# Nanobody design against an archaeal SWIM-type domain-containing protein

The target was a SWIM-type domain-containing protein from a Candidatus Verstraetearchaeota archaeon.

Target sequence: MRDYSENVEVLLKVREELERAGDLKAKVKELERRFGTRIIKGYEAAIEGCVKKYKFMPSGRVVWIVVGKEREYLVYPLTYCHCEDFYLNVVIRGKVEGCYHIFAQMIADILKKYDEVVADDGSFFKFIKEWKKVIV

Starting nanobody, numbered sequentially along the chain: QVKLQESGGGLVQPGESLTLSCAVSVRISDFNSMGWYRQAPGKQREMVASIFRNGNTNYLDSVKGRFTVSRDNTKNTVKLQMNSLKPEDTAIYYCNAAELKGWTASQYWGQGTQVTVSS

Predicted complex (target, then binder):
């Protein structure tokens, strides 16, 4: 059974590899050998504009949302997505290190290719509380 | 239909001032945030100034002390006073409004107004 902190270390190294790549698309294709179609699908979601960044000021707190085909998903960078793939294949089965939403958020952040919404900190807790109701 | 229309852009010399205005077709008091973004050629769009429902503001570091965002809820307008303009302020400036509803948001953009500061 894979330790959760080991997943974070693997994903952190992936992020570093992508950040250093001269051709990010080519690096993503290379990493498909390790991560399968999830990293390809993550790349595609990022370049298609499916990643949203909510930034709350003045604290600088960030909430990342990835838009899927049927719903939106809350993503905590490197660590968590509330989607079924993350629960079943990352947490329960330990088969992979992340779902495609985690890769999408990672790649979108590297490319700075996301929709950004800026709001005040007073809105943060209400916004997160509403998300907690959805991910029960 | 929410519509945002910018005005007040133009060509100015360094050190001069401009005031941008954004007319909004609906009541602006309902938005969580309103403000201004800019995009220079070859660069990513960046937040310049935001004003929130509670009246608090937030500014890009490089414009603090030079730019002031304000709103008039009666006229449904948002303004950006730009003083001490520099060539690096040259960009298309976009008016933006956002409303948080539950776990999601609606975001609205104007078409943009060009600000050019000669070098």
């Amino acid at each position: 059974m894979r330790d959760y902190s080991e997943n974070v270390e693997v994903l952190l190294k992936v992020r570093e590899e992508l950040e250093r790549a001269g051709d990010l698309k080519a690096k993503v294709k290379e990493l498909e050998r390790r991560f399968g179609t999830r990293i390809i699908k993550g790349y595609e979601a990022a370049i298609e504009g499916c990643v949203k960044k909510y930034k709350f000021m003045p604290s600088g707190r960030v909430v990342w949302i990835v838009v899927g085909k049927e719903r939106e998903y809350l993503v905590y960078p490197l660590t968590y997505c509330h989607c079924e793939d993350f629960y079943l294949n990352v947490v329960i089965r330990g088969k992979v290190e992340g779902c495609y939403h985690i890769f999408a958020q990672m790649i979108a952040d590297i490319l700075k290719k996301y929709d950004e919404v800026v709001a005040d900190d007073g809105s943060f807790f209400k916004f997160i509380k509403e998300w907690k109701k959805v991910i029960v | 239909q929410v519509k945002l229309q910018e005005s007040g852009g133009g060509l100015v010399q360094p050190g001069e001032s401009l005031t941008l205005s954004c007319a909004v077709s609906v009541r602006i008091s309902d938005f969580n945030s309103m403000g201004w973004y800019r995009q220079a050629p070859g660069k990513q769009r960046e937040m310049v100034a935001s004003i929130f429902r509670n009246g608090n503001t937030n500014y890009l570091d490089s414009v603090k002390g030079r730019f002031t965002v304000s709103r008039d809820n009666t006229k449904n307008t948002v303004k950006l006073q730009m003083n001490s303009l520099k060539p690096e302020d040259t960009a298309i400036y976009y008016c933006n409004a956002a409303e948080l509803k539950g776990w999601t948001a609606s975001q609205y953009w104007g078409q943009g107004t060009q600000v050019t500061v000669s070098s």

All structures and binding effects described here were predicted by computation, and none was measured.

## Variant 1: S33L and A98D

With S33L and A98D, predicted affinity was far lower than that of the starting design. The binder's Ser33, in CDR1, had hydrogen-bonded to the backbone of target Val118, while Ala98 in CDR3 grazed target Val117. The variant could not be placed reliably on the target. Leucine cannot make serine's side-chain hydrogen bond, and aspartate brought charge toward a nonpolar residue, so either may have been responsible.

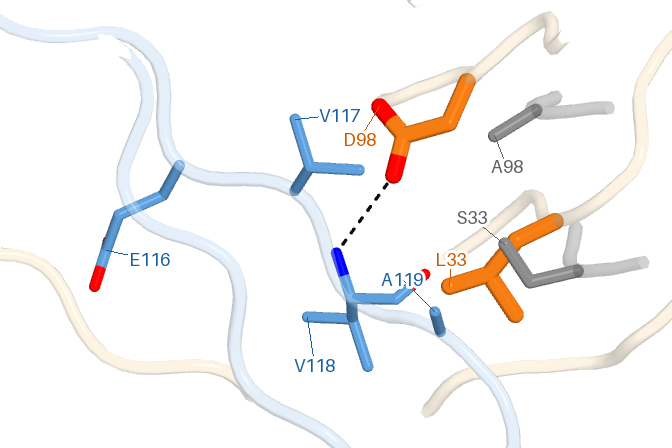
A98D and S33L near target Glu116, Val117, Val118 and Ala119, with old side chains gray, new ones orange and target residues blue. The close-ups each come from a single predicted structure, whose polar contacts are dashed; a bond that most other predictions lack is treated as absent in the text.

## Variant 2: N54S and G102L

Incorporating N54S and G102L was predicted to reduce affinity. In CDR2, Ser54 hydrogen-bonded to target Asp120, which asparagine had only brushed. In CDR3, Leu102 packed against target Glu130. However, the binder's neighboring Trp103 lost its packing on Glu130 and its backbone hydrogen bond to target Trp131. The new contacts apparently did not repay this disturbance.

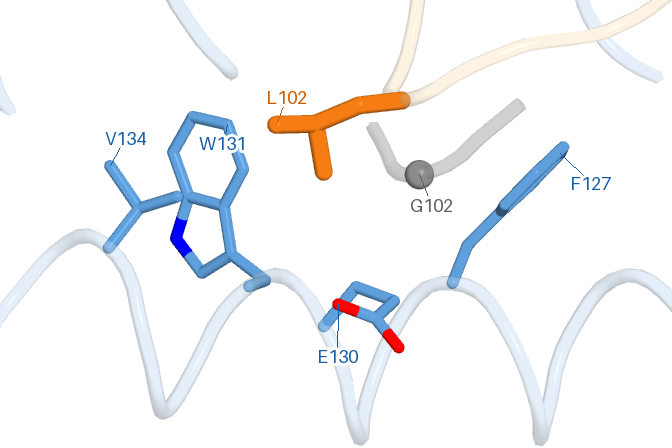
G102L beside target Phe127, Glu130, Trp131 and Val134.

## Variant 3: N58R and L100I

After N58R and L100I, modelled affinity fell sharply. Asn58 in CDR2 had rested on target Met57, and Leu100 in CDR3 on target Tyr54 and Phe127. No dependable binding arrangement emerged. Isoleucine branches closer to the backbone than leucine and may have fitted these rings poorly, although the charged arginine could also have contributed.

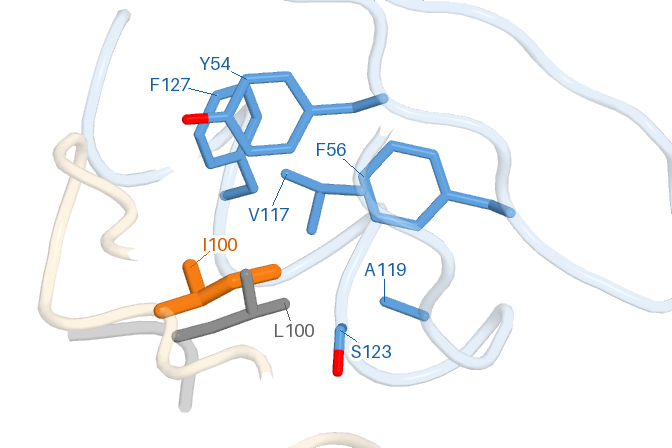
L100I among target Tyr54, Phe56, Val117, Ala119, Ser123 and Phe127.

## Variant 4: F52Y and A105M

The F52Y and A105M variant was predicted to be strongly detrimental to binding, and its position on the target was uncertain. Phe52 in CDR2 had lain across target Met57, Val118, Ala119 and Asp120, and Ala105 in CDR3 against target Tyr54. Both mutations added bulk where the chains already touched, which may have crowded the interface.

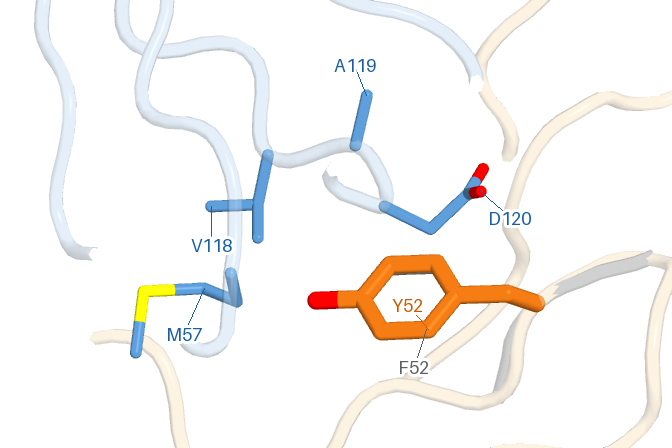
F52Y laid onto the earlier design's pose, beside target Met57, Val118, Ala119 and Asp120.

## Variant 5: A98P and G102P

One would expect the A98P and G102P variant to bind far more weakly than the starting design. The original residues made only light contacts, Ala98 with target Val117 and Gly102 with target Phe127 and Glu130, yet no convincing complex formed in the model. Proline restricts the backbone and removes its amide hydrogen, so the pair may have distorted CDR3.

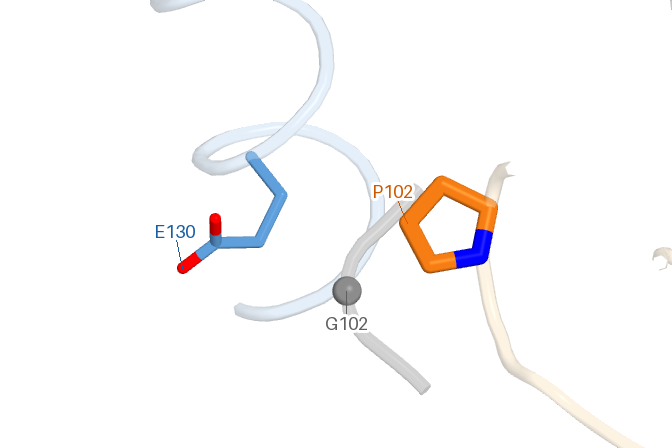
G102P laid onto the earlier design's pose, near target Glu130.

## Variant 6: F52Y and T104E

In the prediction, the F52Y and T104E variant bound much less strongly, with no settled orientation. The mutation at binder position 52 again added a hydroxyl to a closely packed ring. Thr104 in CDR3 had skimmed target Tyr54, Glu72 and Phe127, so a glutamate there might also have been repelled by Glu72.

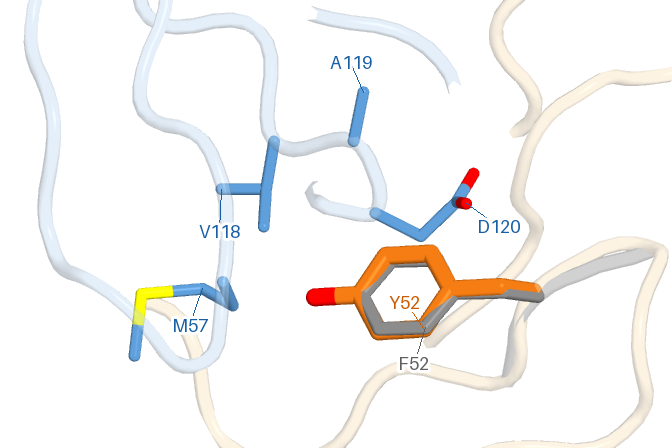
F52Y superimposed on the earlier design's pose, with target Met57, Val118, Ala119 and Asp120.

## Variant 7: S33Y, F52H and A105V

With S33Y, F52H and A105V, computed affinity was far below that of the starting design. The mutations replaced the binder's small hydrogen-bonding residue at target Val118, made its adjacent ring more polar, and enlarged the side chain facing target Tyr54. Without a trustworthy model of the complex, their effects could not be separated.

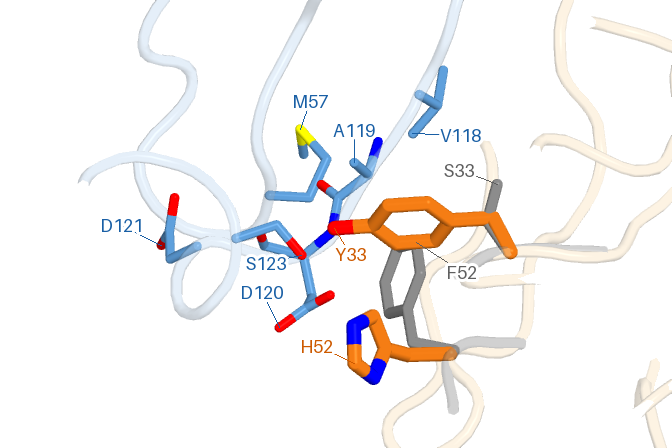
S33Y and F52H laid onto the earlier design's pose, near target Met57, Val118 to Asp121, and Ser123.

## Variant 8: G102D and Q107D

Introducing G102D and Q107D was predicted to reduce affinity greatly, and left the binding mode unresolved. Gln107 in CDR3 had hydrogen-bonded to the backbone of target Glu116, and Gly102 lay near target Glu130. Both aspartates therefore faced acidic surroundings, making repulsion plausible. Aspartate also lacks glutamine's hydrogen-donating amide.

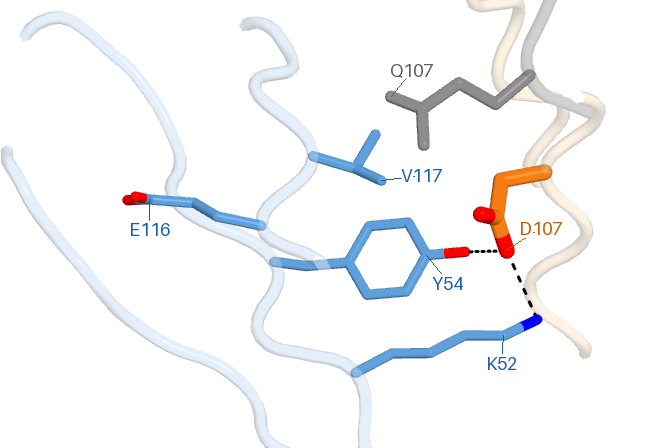
Q107D near target Lys52, Tyr54, Glu116 and Val117.

## Variant 9: N58Y and W103Y

After N58Y and W103Y, predicted affinity improved, and this variant became the best design so far. The binder's Tyr58 still packed on target Met57, now offering a broad ring to the methionine. Tyr103 preserved tryptophan's packing on target Glu130, Trp131 and Val134, as well as the backbone hydrogen bond to Trp131.

Further along CDR3, Ala105 gained contact with target Val117, and Gln107 a hydrogen bond to target Asp115. The loop may have seated better, but neither mutation could be credited alone.

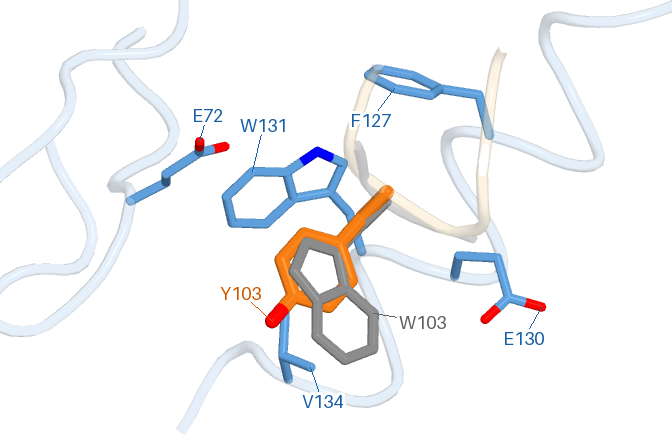
W103Y beside target Glu72, Phe127, Glu130, Trp131 and Val134.

## Variant 10: F52G and G102R

The F52G and G102R variant was computed to be highly unfavorable for binding relative to variant 9, and had no reliable placement. Glycine removed the ring that had covered target Met57 and Val118 to Asp120. Arginine might have paired with target Glu130, but any such attraction evidently did not rescue the variant.

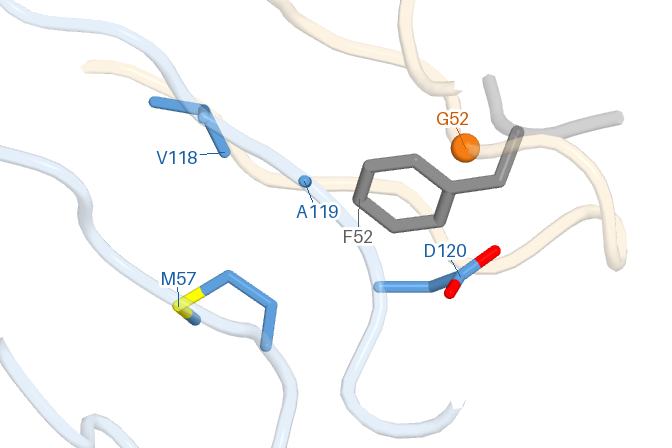
F52G opposite target Met57, Val118, Ala119 and Asp120.

## Variant 11: S50A and G102F

The S50A and G102F variant would be expected to bind much more weakly than the best design so far. Ala50 in CDR2 lost serine's faint contact with target Val118, and Phe102 touched target Phe127 and Glu130 as lightly as glycine had. Contacts actually appeared elsewhere, including binder Met47 with Val118 and Leu100 with target Phe56. The contacts did not explain so large a decline.

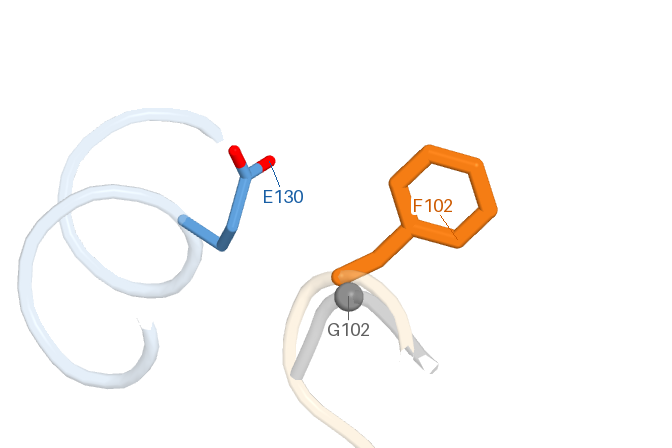
G102F near target Glu130.

## Variant 12: F52I and Y103D

The F52I and Y103D variant appeared in the model to bind far less strongly than variant 9, and its orientation was doubtful. Two aromatic contacts were altered together. Isoleucine kept binder position 52 nonpolar but lacked a flat face, while Asp103 put a short, negative side chain where a ring had packed on target Glu130, Trp131 and Val134.

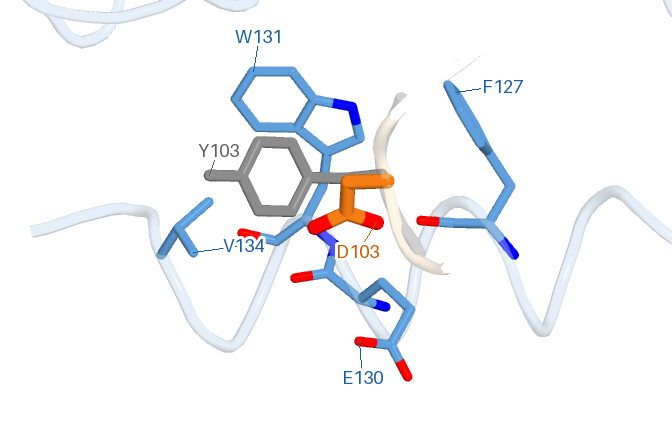
Y103D laid onto the earlier design's pose, beside target Phe127, Glu130, Trp131 and Val134.

## Variant 13: F52Y, L100N and Q107N

With F52Y, L100N and Q107N, predicted affinity was much lower than that of the best design so far. Binder Leu100 had packed on target Tyr54, and Gln107 had engaged target Asp115, Glu116 and Val117. As in both earlier variants with Tyr52, no credible complex was obtained. That recurrence cast suspicion on the tyrosine, although making position 100 polar may also have hurt.

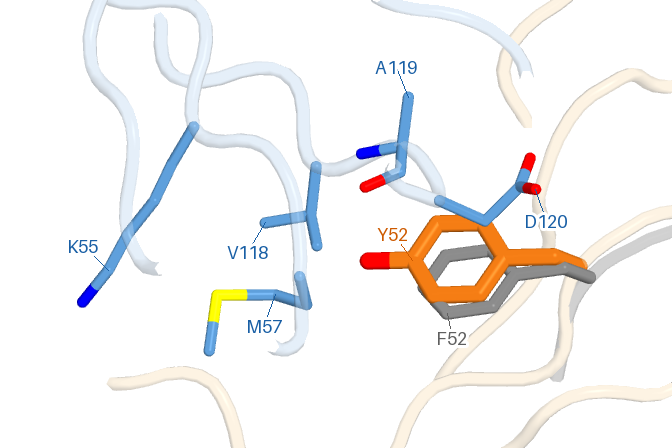
F52Y laid onto the earlier design's pose, near target Lys55, Met57, Val118, Ala119 and Asp120.

## Variant 14: L100F, T104H and Q107N

Incorporating L100F, T104H and Q107N was predicted to raise affinity, and all three were carried forward. In variant 9, binder Leu100 had packed only on target Tyr54. Phe100 also reached target Phe56, Val117, Ala119 and Phe127, suggesting that a larger ring filled this hydrophobic pocket better.

Asn107 kept glutamine's hydrogen bonds to target Asp115 and the Glu116 backbone, and His104 merely grazed target Glu72. Framework Trp109 gained a hydrogen bond to Asp115, while binder Ala105 lost one to Tyr54 along with its packing on Val117. Phe100 was the likeliest contributor, though it was not tested alone.

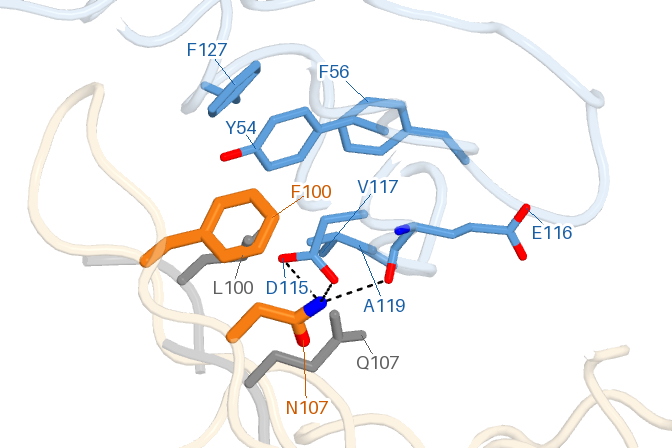
L100F and Q107N with target Tyr54, Phe56, Asp115 to Val117, Ala119 and Phe127.

## Variant 15: F100V and H104R

After F100V and H104R, computed affinity was reduced relative to variant 14. Binder Arg104 formed a salt bridge with target Glu72, but Val100 gave up the ring's extensive packing and only brushed target Val117. Binder Tyr103 also lost its backbone hydrogen bond to target Trp131. The new charge pair seemingly could not compensate for these losses.

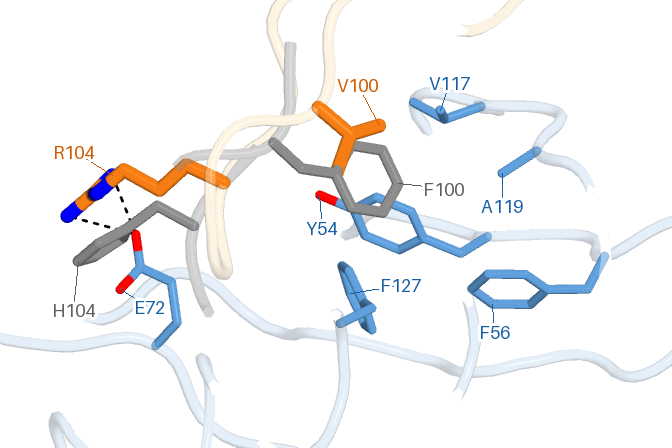
F100V and H104R with target Tyr54, Phe56, Glu72, Val117, Ala119 and Phe127.

## Variant 16: S50D and N107D

The S50D and N107D variant was predicted to impair binding severely and could not be positioned with confidence. Binder Ser50 had lain beside the nonpolar target Val118, a poor neighbor for a charge. Asp107 closely resembled asparagine in shape, but probably replaced hydrogen bonding to target Asp115 and Glu116 with repulsion.

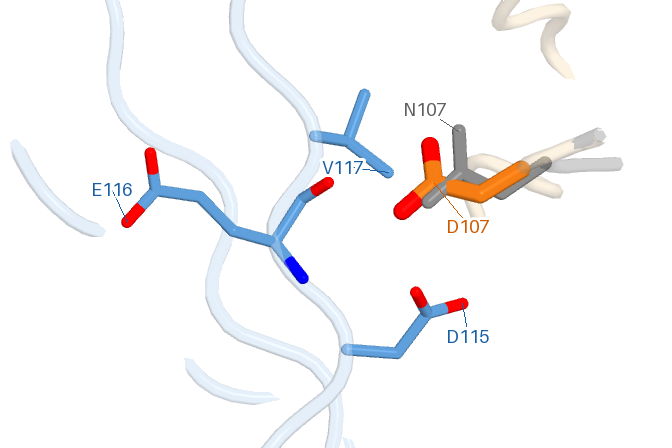
N107D laid onto the earlier design's pose, beside target Asp115, Glu116 and Val117.

## Variant 17: S33D, F100I and Y103W

One would expect the S33D, F100I and Y103W variant to bind far more weakly than variant 14. Binder Asp33 lost serine's hydrogen bond to target Val118, and Ile100 kept only target Val117 from the pocket that phenylalanine had filled. Framework Tyr37 and Trp109 also lost hydrogen bonds to target Glu116 and Asp115, respectively.

Trp103 touched more of the target than tyrosine had, and CDR2 gained hydrogen bonds to target Asp120. These peripheral gains apparently mattered less than the central losses.

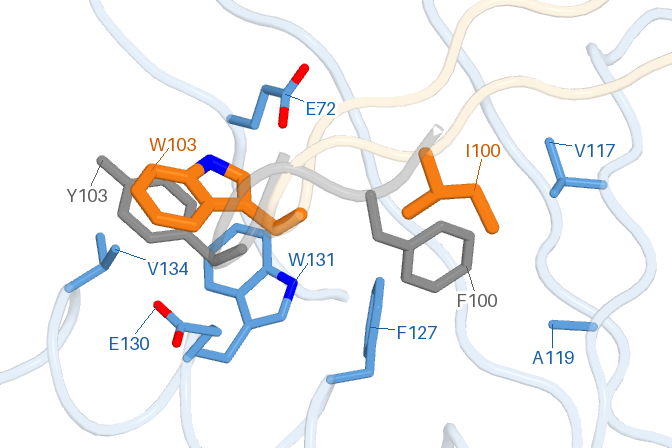
Y103W and F100I with target Glu72, Val117, Ala119, Phe127, Glu130, Trp131 and Val134.

## Variant 18: R53S and A98L

The R53S and A98L variant was modelled as binding more strongly than variant 14, and both mutations were kept. Binder position 53, in CDR2, made no consistent target contact before or after. Leu98 packed on target Tyr54 and Val117, where alanine had scarcely reached the valine. Added nonpolar packing was thus the more direct explanation, though an indirect effect of Ser53 remained possible.

Neighboring contacts shifted too. Binder Phe100 released Val117, while Tyr37 packed on it and moved its hydrogen bond from target Glu116 to the Val118 backbone.

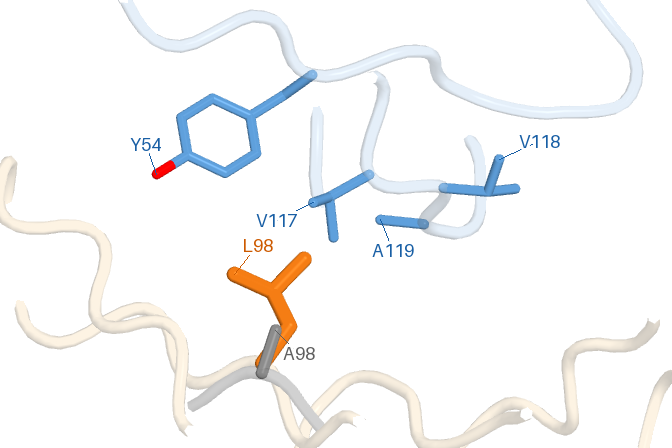
A98L beside target Tyr54, Val117, Val118 and Ala119.

## The final design

Variant 18 was the best overall, with a confidently modelled interface and far better predicted binding than the start. It carried R53S, N58Y, A98L, L100F, W103Y, T104H and Q107N.

Final sequence: QVKLQESGGGLVQPGESLTLSCAVSVRISDFNSMGWYRQAPGKQREMVASIFSNGNTYYLDSVKGRFTVSRDNTKNTVKLQMNSLKPEDTAIYYCNALEFKGYHASNYWGQGTQVTVSS

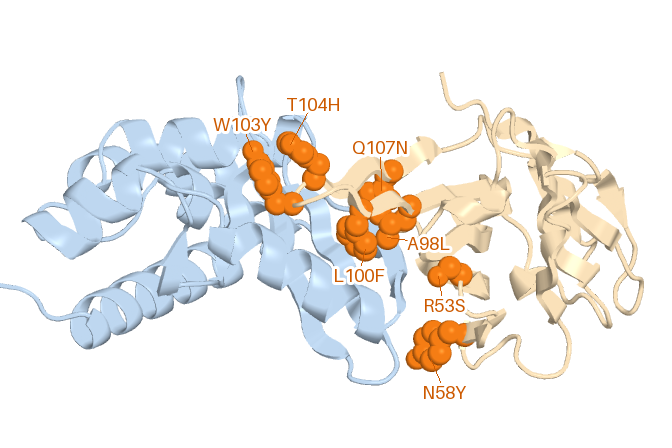
The final complex, with the target pale blue, the binder pale orange and side chains that differ from the start as orange spheres.

## What the predictions favored

Mutations were always tested in groups, so these preferences were inferred. Above all, the predictions favored filling the target's hydrophobic surface around Tyr54, Phe56, Val117, Ala119 and Phe127. Phenylalanine at binder position 100 and leucine at 98 did this, with a small Ala105 alongside. Variants with valine, isoleucine or asparagine at 100, or aspartate or proline at 98, fared worse.

Aromatic residues flanked this center: binder Phe52 on target Val118 to Asp120, Tyr58 on target Met57, and Tyr103 on target Glu130, Trp131 and Val134. Every variant that replaced Phe52, even with tyrosine, lost a reliable binding mode.

Along the target strand from Asp115 to Val118, the predictions favored serine at binder position 33 to hydrogen-bond with the backbone, and a neutral amide at 107. Framework Tyr37, Arg45, Met47 and Trp109 supported this edge, with Arg45 forming a salt bridge to target Asp115.

The predictions argued against adding acidic residues opposite this acidic and nonpolar surface, against replacing the binder's Gly102, and against trading central packing for a peripheral hydrogen bond or salt bridge.